Scientist: The target is ribonuclease H from the Patescibacteria group: MKITLFSDGGARGNPGPAGIGFVALVGEKLVYEHGETIGETTNNVAEYTAVIKGLAWLKDYLGEHTEVAEMEWKLDSKLVVEQLAKRWKIKEPHLRELALECWENLSSISIPYSFRHVPREQNSAADALVNSALDS

The starting minibinder is: NRVSYNYTLGYKMYLFMNSKEDFINYLRNIPEPDDPEDGPDGQLTPQEKEEDRIASDLMIEFLESQ

Predicted complex (target, then binder):
Amino acid sequence: MKITLFSDGGARGNPGPAGIGFVALVGEKLVYEHGETIGETTNNVAEYTAVIKGLAWLKDYLGEHTEVAEMEWKLDSKLVVEQLAKRWKIKEPHLRELALECWENLSSISIPYSFRHVPREQNSAADALVNSALDS
Amino acid sequence: NRVSYNYTLGYKMYLFMNSKEDFINYLRNIPEPDDPEDGPDGQLTPQEKEEDRIASDLMIEFLESQ
């Protein structure tokens, strides 16, 4: 079976009050959703933080769900997708630290995975969780 | 110092590469595009850029000596 994650992170201002959101689907079934505020930060830090939070959840889920055989992760940040794929260099040392955290978590995942950039309109569920968290 | 910190991050990144040649290519040739949404994250001072370049050159020198 395939698990699909959608994540989003964003700040109101850059920097500004920021939040993250992610959803997970097994097949077409929603199995988890989460949103939270993360304090004052930048859009890029928020996008990476959403991936880190989703990976922490995913690692626990995969430990209890051996039927999941592959993962696809979708997000509307081209920067995060390209940097995690090592197709772009990472200018800021603090973003390098976040990417390393992602790669460390990904290294413990034994199933095939991929990250894909999608248009914002295809990421509306994760975006709604960010806005809901920031509006609370 | 910040050169030593940047070098340490580079070495950790190297550990997630398929080979030393892939990381040398990453350091030398992989683009670092400007993103209009970078904001503060994309704005390095001249000193910060120099420190990154020094750390990258030291990493390449180390890898080529192996």
């Amino acid at each position: 079976m395939k698990i699909t994650l959608f994540s989003d992170g964003g700040a109101r201002g850059n920097p500004g009050p920021a939040g993250i959101g992610f959803v997970a689907l097994v097949g077409e079934k929603l199995v988890y959703e989460h949103g939270e505020t993360i304090g004052e930060t930048t859009n890029n830090v928020a996008e990476y933080t959403a991936v880190i939070k989703g990976l922490a959840w995913l690692k626990d889920y995969l430990g209890e769900h051996t039927e999941v055989a592959e993962m696809e992760w979708k997000l509307d940040s081209k920067l995060v997708v390209e940097q995690l794929a090592k197709r772009w260099k990472i200018k800021e040392p603090h973003l390098r630290e976040l990417a390393l955290e992602c790669w460390e978590n990904l290294s413990s995942i034994s199933i095939p995975y991929s990250f894909r950039h999608v248009p914002r309109e295809q990421n509306s569920a994760a975006d709604a969780l960010v806005n809901s968290a920031l509006d609370s | 110092n910040r050169v030593s910190y940047n070098y340490t991050l580079g070495y950790k990144m190297y550990l997630f590469m398929n080979s030393k040649e892939d990381f040398i290519n990453y350091l030398r040739n992989i683009p670092e595009p400007d993103d209009p949404e970078d904001g503060p994250d994309g704005q390095l001072t001249p000193q910060e850029k120099e420190e990154d370049r020094i750390a990258s050159d030291l990493m390449i020198e180390f890898l080529e000596s192996q």

All structures and binding outcomes here are computed predictions, not measurements.

What do the binder mutations Y5→K and D41→E do to the strength of the complex?

Colleague: They are predicted to weaken it. K5 forms a salt bridge with target E97, but loses the tyrosine's contact with target P93. D41 hydrogen-bonds to target T42 and H94, whereas the longer E41 only grazes the surface, perhaps overshooting those partners. The starting design remains the incumbent.

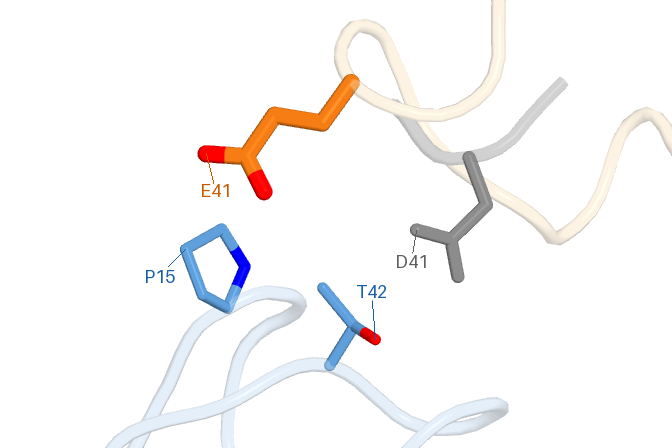
D41→E near target P15 and T42, with the old side chain gray, the new orange and target residues blue. Here and below, any dashes link polar atoms that lie close in one sampled model; the text follows the consensus of the predictions, so the two can differ.

Scientist: Do L9→M and D38→E damage binding?

Colleague: They do; predicted binding suffers. In the first helix, M9 trades target P93 for L100. In the loop, E38 loses the aspartate's salt bridge to target K91, so keeping the charge does not preserve the pairing. Neither is kept.

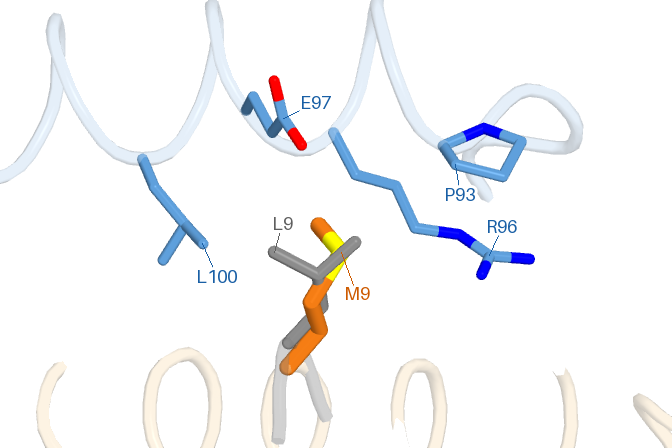
L9→M with target P93, R96, E97 and L100.

Scientist: Can you tell me whether E32→D with P40→W improves or worsens binding?

Colleague: It worsens it greatly in the prediction. D32 moves from target K89 and K91 to W88, and W40 leaves proline's site against target N14, P15 and T42 for K91 and E92. The whole binder shifts, possibly to accommodate the bulky ring.

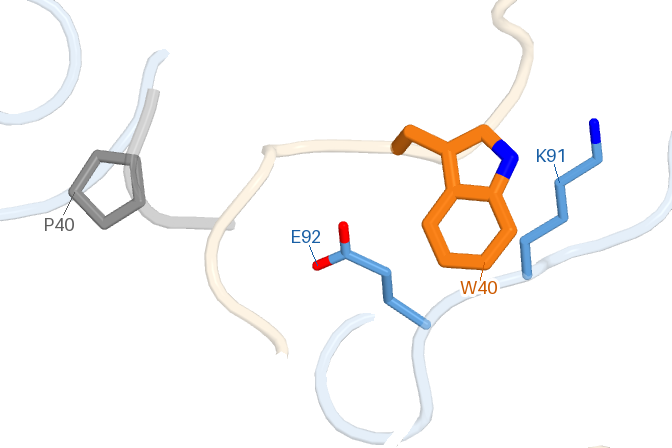
P40→W with target K91 and E92.

Scientist: Are F16→Y and Y26→L harmful or helpful?

Colleague: Very harmful, as modelled. Y16 keeps phenylalanine's contacts, including target L100, W103 and E104. L26, in the second helix, loses target K86, and binder P31 loses its backbone hydrogen bond to target K89. That casts suspicion on L26, though this step cannot separate the mutations.

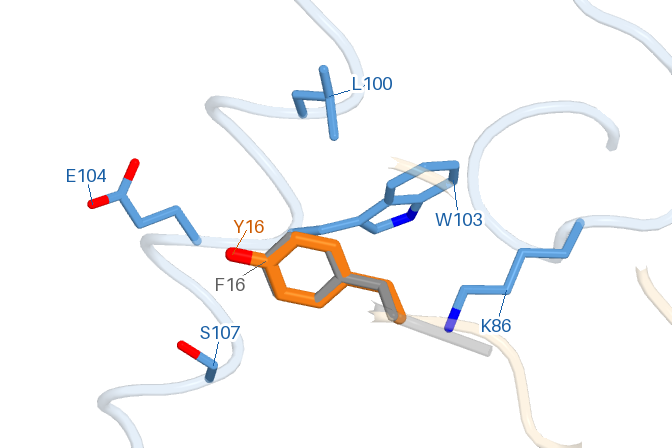
F16→Y with target K86, L100, W103, E104 and S107.

Scientist: Briefly, how do L27→M and E37→L change binding?

Colleague: They erode predicted binding. M27 retains the backbone hydrogen bond to target K89, but L37 loses the one to target N14. A hydrophobic side chain may be ill suited to this polar stretch of loop.

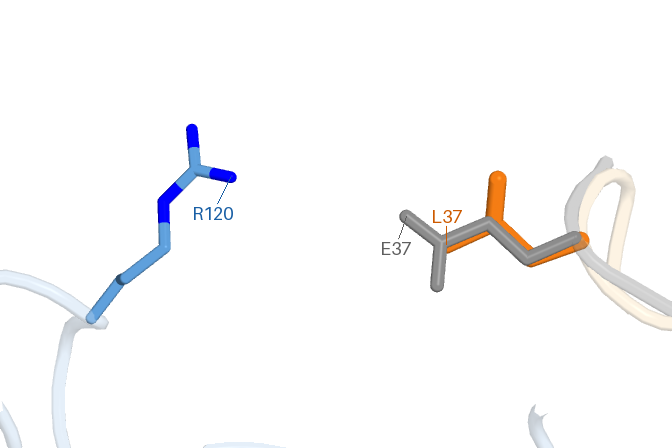
E37→L with target R120.

Scientist: What do F16→M and M17→L do to the complex?

Colleague: They weaken it sharply in the model. L17 still rests against target K86, but M16 keeps only W103, losing target L100, E104 and the backbone bond to K86. A flexible chain probably covers this patch less well than a flat ring.

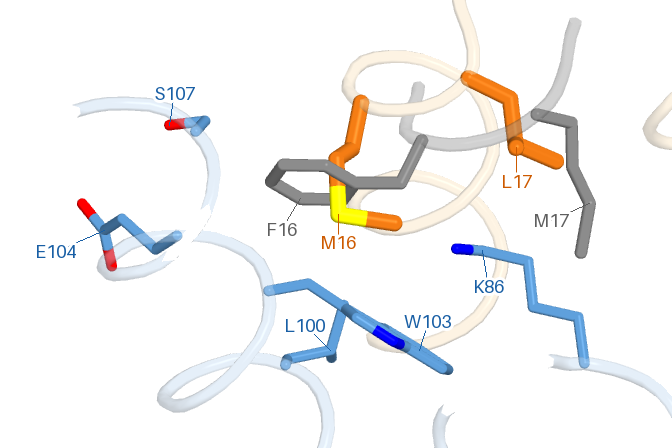
F16→M and M17→L with target K86, L100, W103, E104 and S107.

Scientist: Do N6→L and D38→S damage binding?

Colleague: They don't; predicted binding improves. N6 hardly reaches the target, while L6 settles against target P93, a natural nonpolar partner. S38 exchanges the salt bridge to target K91 for a hydrogen bond to N44. Either could be responsible, and both enter the new incumbent.

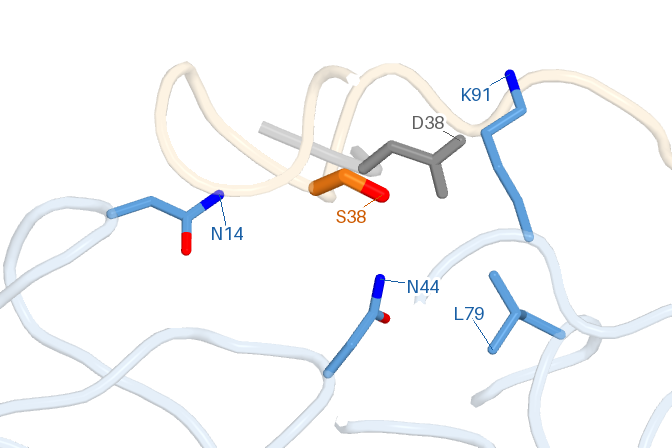
D38→S with target N14, N44, L79 and K91.

Scientist: Does K12→G with L44→H improve or worsen binding?

Colleague: It is predicted to worsen it considerably. Glycine removes the side chain lying against target L100 and may destabilize the first helix. H44 still contacts target K91, but binder D52 loses its salt bridge to target R96.

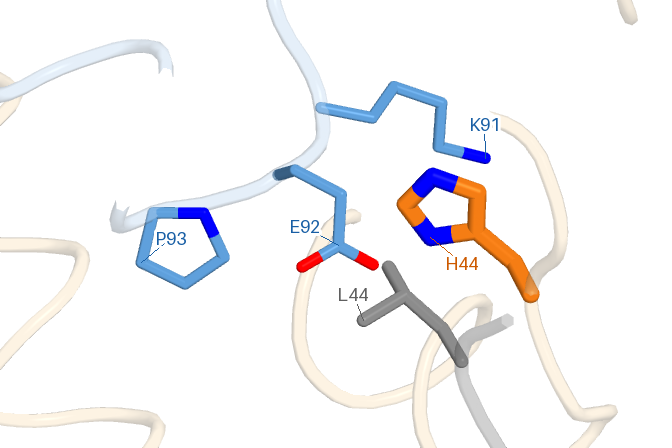
L44→H with target K91, E92 and P93.

Scientist: Are L27→F and P40→R harmful or helpful?

Colleague: Very harmful, by prediction. F27 keeps the backbone bond to target K89. P40 only brushes target N14 in this incumbent, and R40 only brushes target E92. The contacts don't explain so large a drop.

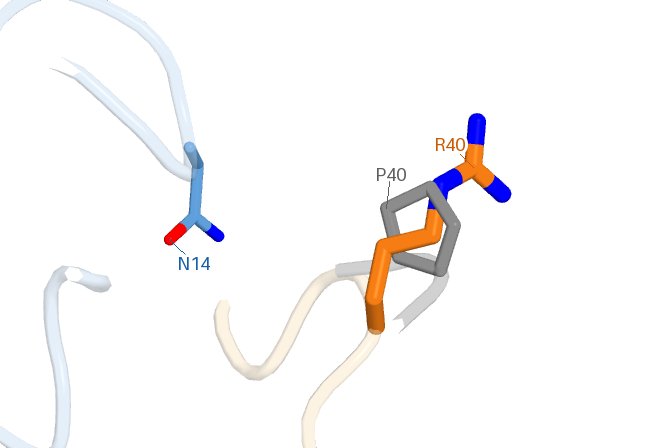
P40→R with target N14.

Scientist: How do Y26→L and E37→Q change binding?

Colleague: They severely erode predicted binding. Q37 switches its backbone bond from target N14 to N44. L26 leaves target K86 and K89 for W88, and binder L27 loses its bond to target K89. Again, leucine at 26 accompanies a looser hold on this target loop.

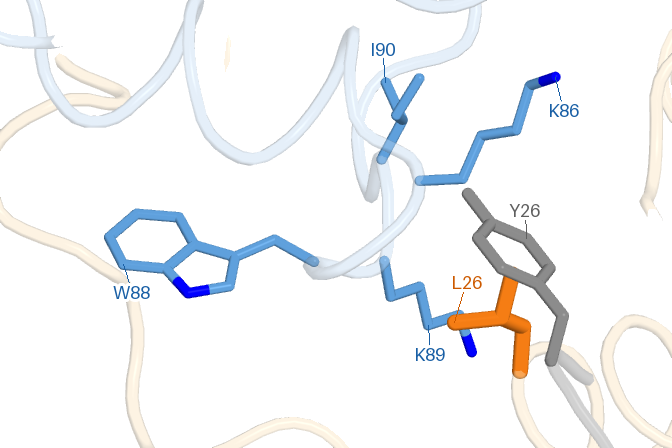
Y26→L with target K86, W88, K89 and I90.

Scientist: What do I30→V and E32→D do to the complex?

Colleague: They weaken it, the model says. Both loop side chains get shorter and seem to lack reach: V30 loses target R87, and D32 scarcely meets target K89 and K91, which E32 lies against.

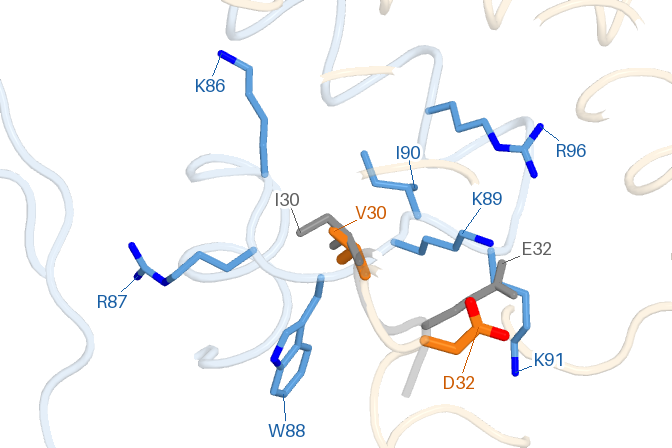
I30→V and E32→D beside target residues K86 through K91 and R96.

Scientist: Do M13→D and E37→N damage binding?

Colleague: They do; predicted binding suffers badly, and no reliable bound arrangement emerges, so the new contacts are unknown. In the incumbent, M13 nestles against target R96, L100 and W103, and E37 makes a backbone bond to target N14. Putting a charge into that largely nonpolar site at 13 is a plausible cause.

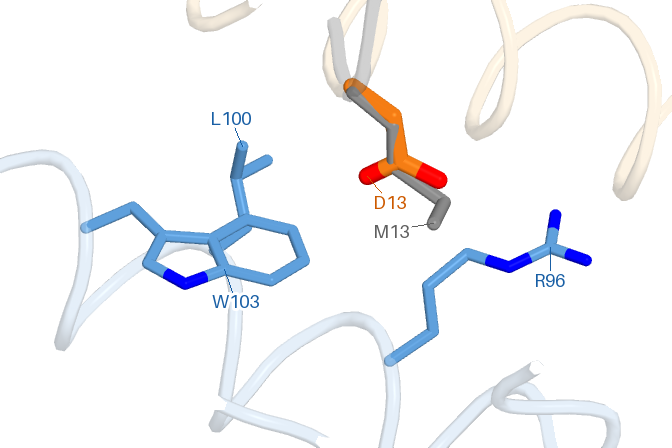
M13→D with target R96, L100 and W103.

Scientist: Does P33→D with Q43→G improve or worsen binding?

Colleague: Neither; the prediction looks neutral. D33 keeps proline's contact with target W88, adding a hydrogen bond to Q83 and a salt bridge to K91. But binder D34 loses its own bridge to that lysine, so gains and losses may cancel. Position 43 has little contact either way. The incumbent stays.

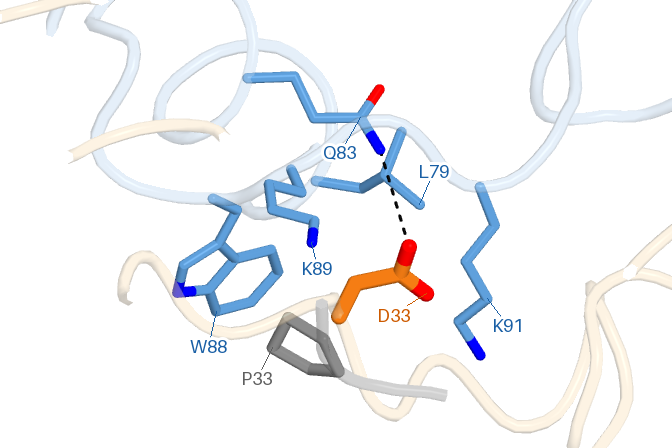
P33→D with target L79, Q83, W88, K89 and K91.

Scientist: Are G10→Y and P36→D harmful or helpful?

Colleague: Helpful, as computed. G10 has no lasting contact, whereas Y10 lies against target R96 and hydrogen-bonds to it. Aromatic rings pair well with arginine. Position 36 stays off the target, but D36 could still contribute by reshaping the loop, where binder P33 gains target L79 and K91. Both join the incumbent.

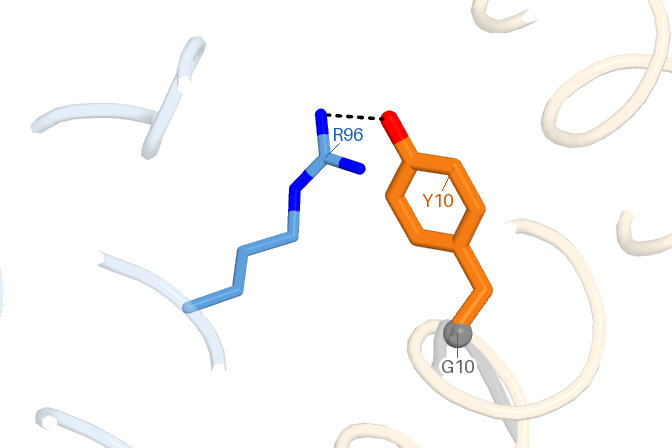
G10→Y with target R96.

Scientist: How do Y26→F and P40→S change binding?

Colleague: They erode predicted binding. F26 stays against target K86 and K89, but lacks the hydroxyl with which the incumbent's Y26 bonds to the backbone of target I90. S40 largely gives up the contacts P40 now makes with target N14, P15 and T42. Either loss could matter.

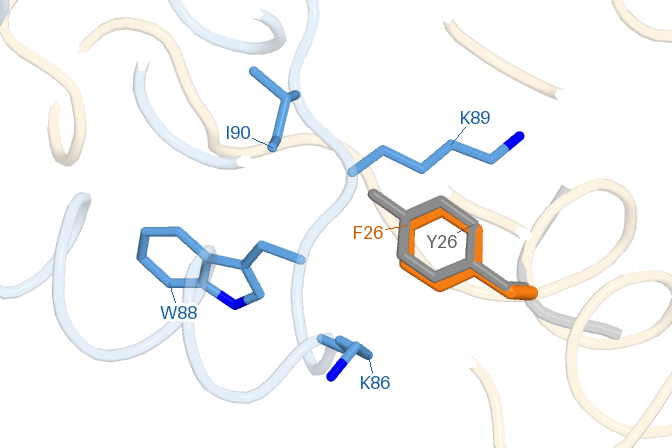
Y26→F with target K86, W88, K89 and I90.

Scientist: What do L9→M and Y26→L do to the complex?

Colleague: They are expected to weaken it greatly. M9 keeps leucine's partners and adds target L100, while L26 loses the bond to target I90 and only skims K86, W88 and K89. Every pairing containing Y26→L fares badly, which suggests the ring matters.

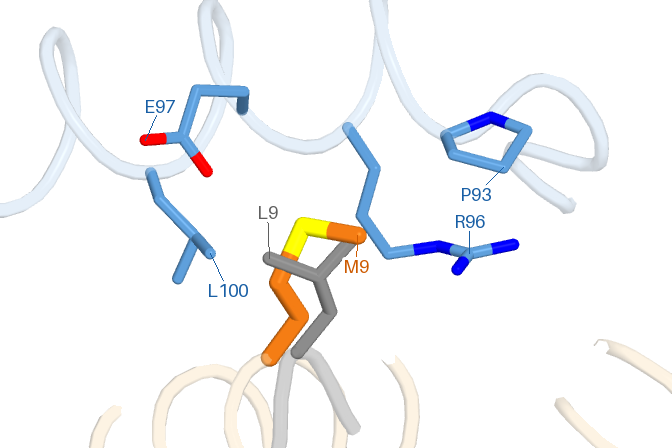
L9→M with target P93, R96, E97 and L100.

Scientist: Do Y10→F and K12→Q damage binding?

Colleague: They don't; predicted binding is about the same. F10 loses the hydrogen bond but still lies against target R96, and Q12 covers target L100 as lysine does. The hydroxyl at 10 and the charge at 12 seem dispensable. The incumbent stays.

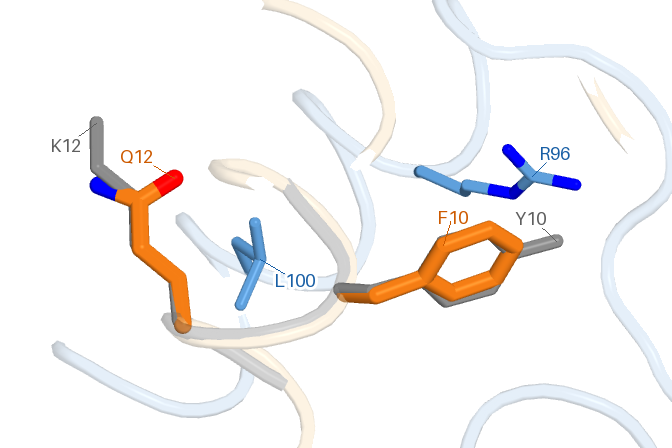
Y10→F and K12→Q with target R96 and L100.

Scientist: Which design is best overall?

Colleague: The one carrying N6→L, G10→Y, P36→D and D38→S. It has a confidently modelled interface and is predicted to bind far better than the start: NRVSYLYTLYYKMYLFMNSKEDFINYLRNIPEPDDDESGPDGQLTPQEKEEDRIASDLMIEFLESQ

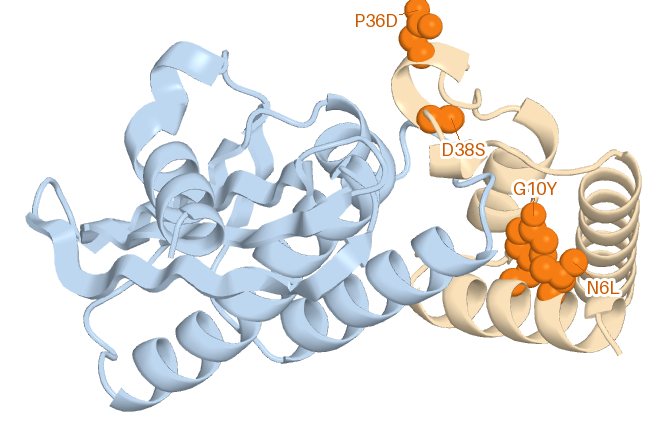
The final complex, with the target pale blue, the binder pale orange and side chains that differ from the start as orange spheres.

Scientist: What does this target want from a binder?

Colleague: Mutations come in pairs here, so single-position preferences are inferences. Along the target's P93 to E104 helix, the predictions favor mostly nonpolar cover from the binder's first helix: leucines at 6 and 9, a ring at 10 against target R96, a long side chain at 12, methionine at 13 and an aromatic at 16. Binder Y5 and D52 add polar links to target E97 and R96, respectively.

Against the target's K86 to K91 loop, they favor tyrosine at binder position 26, the reach of I30 and E32, and backbone hydrogen bonds from L27 and P31. Further along the binder's loop, they favor a small polar residue at 38, proline at 40 and the short D41 for target T42 and H94.

They disfavor a charge at 13, glycine at 12, losing the ring at 16 or 26, bulky replacements at 40, and swapping aspartate and glutamate at 32 or 41 as though length did not matter.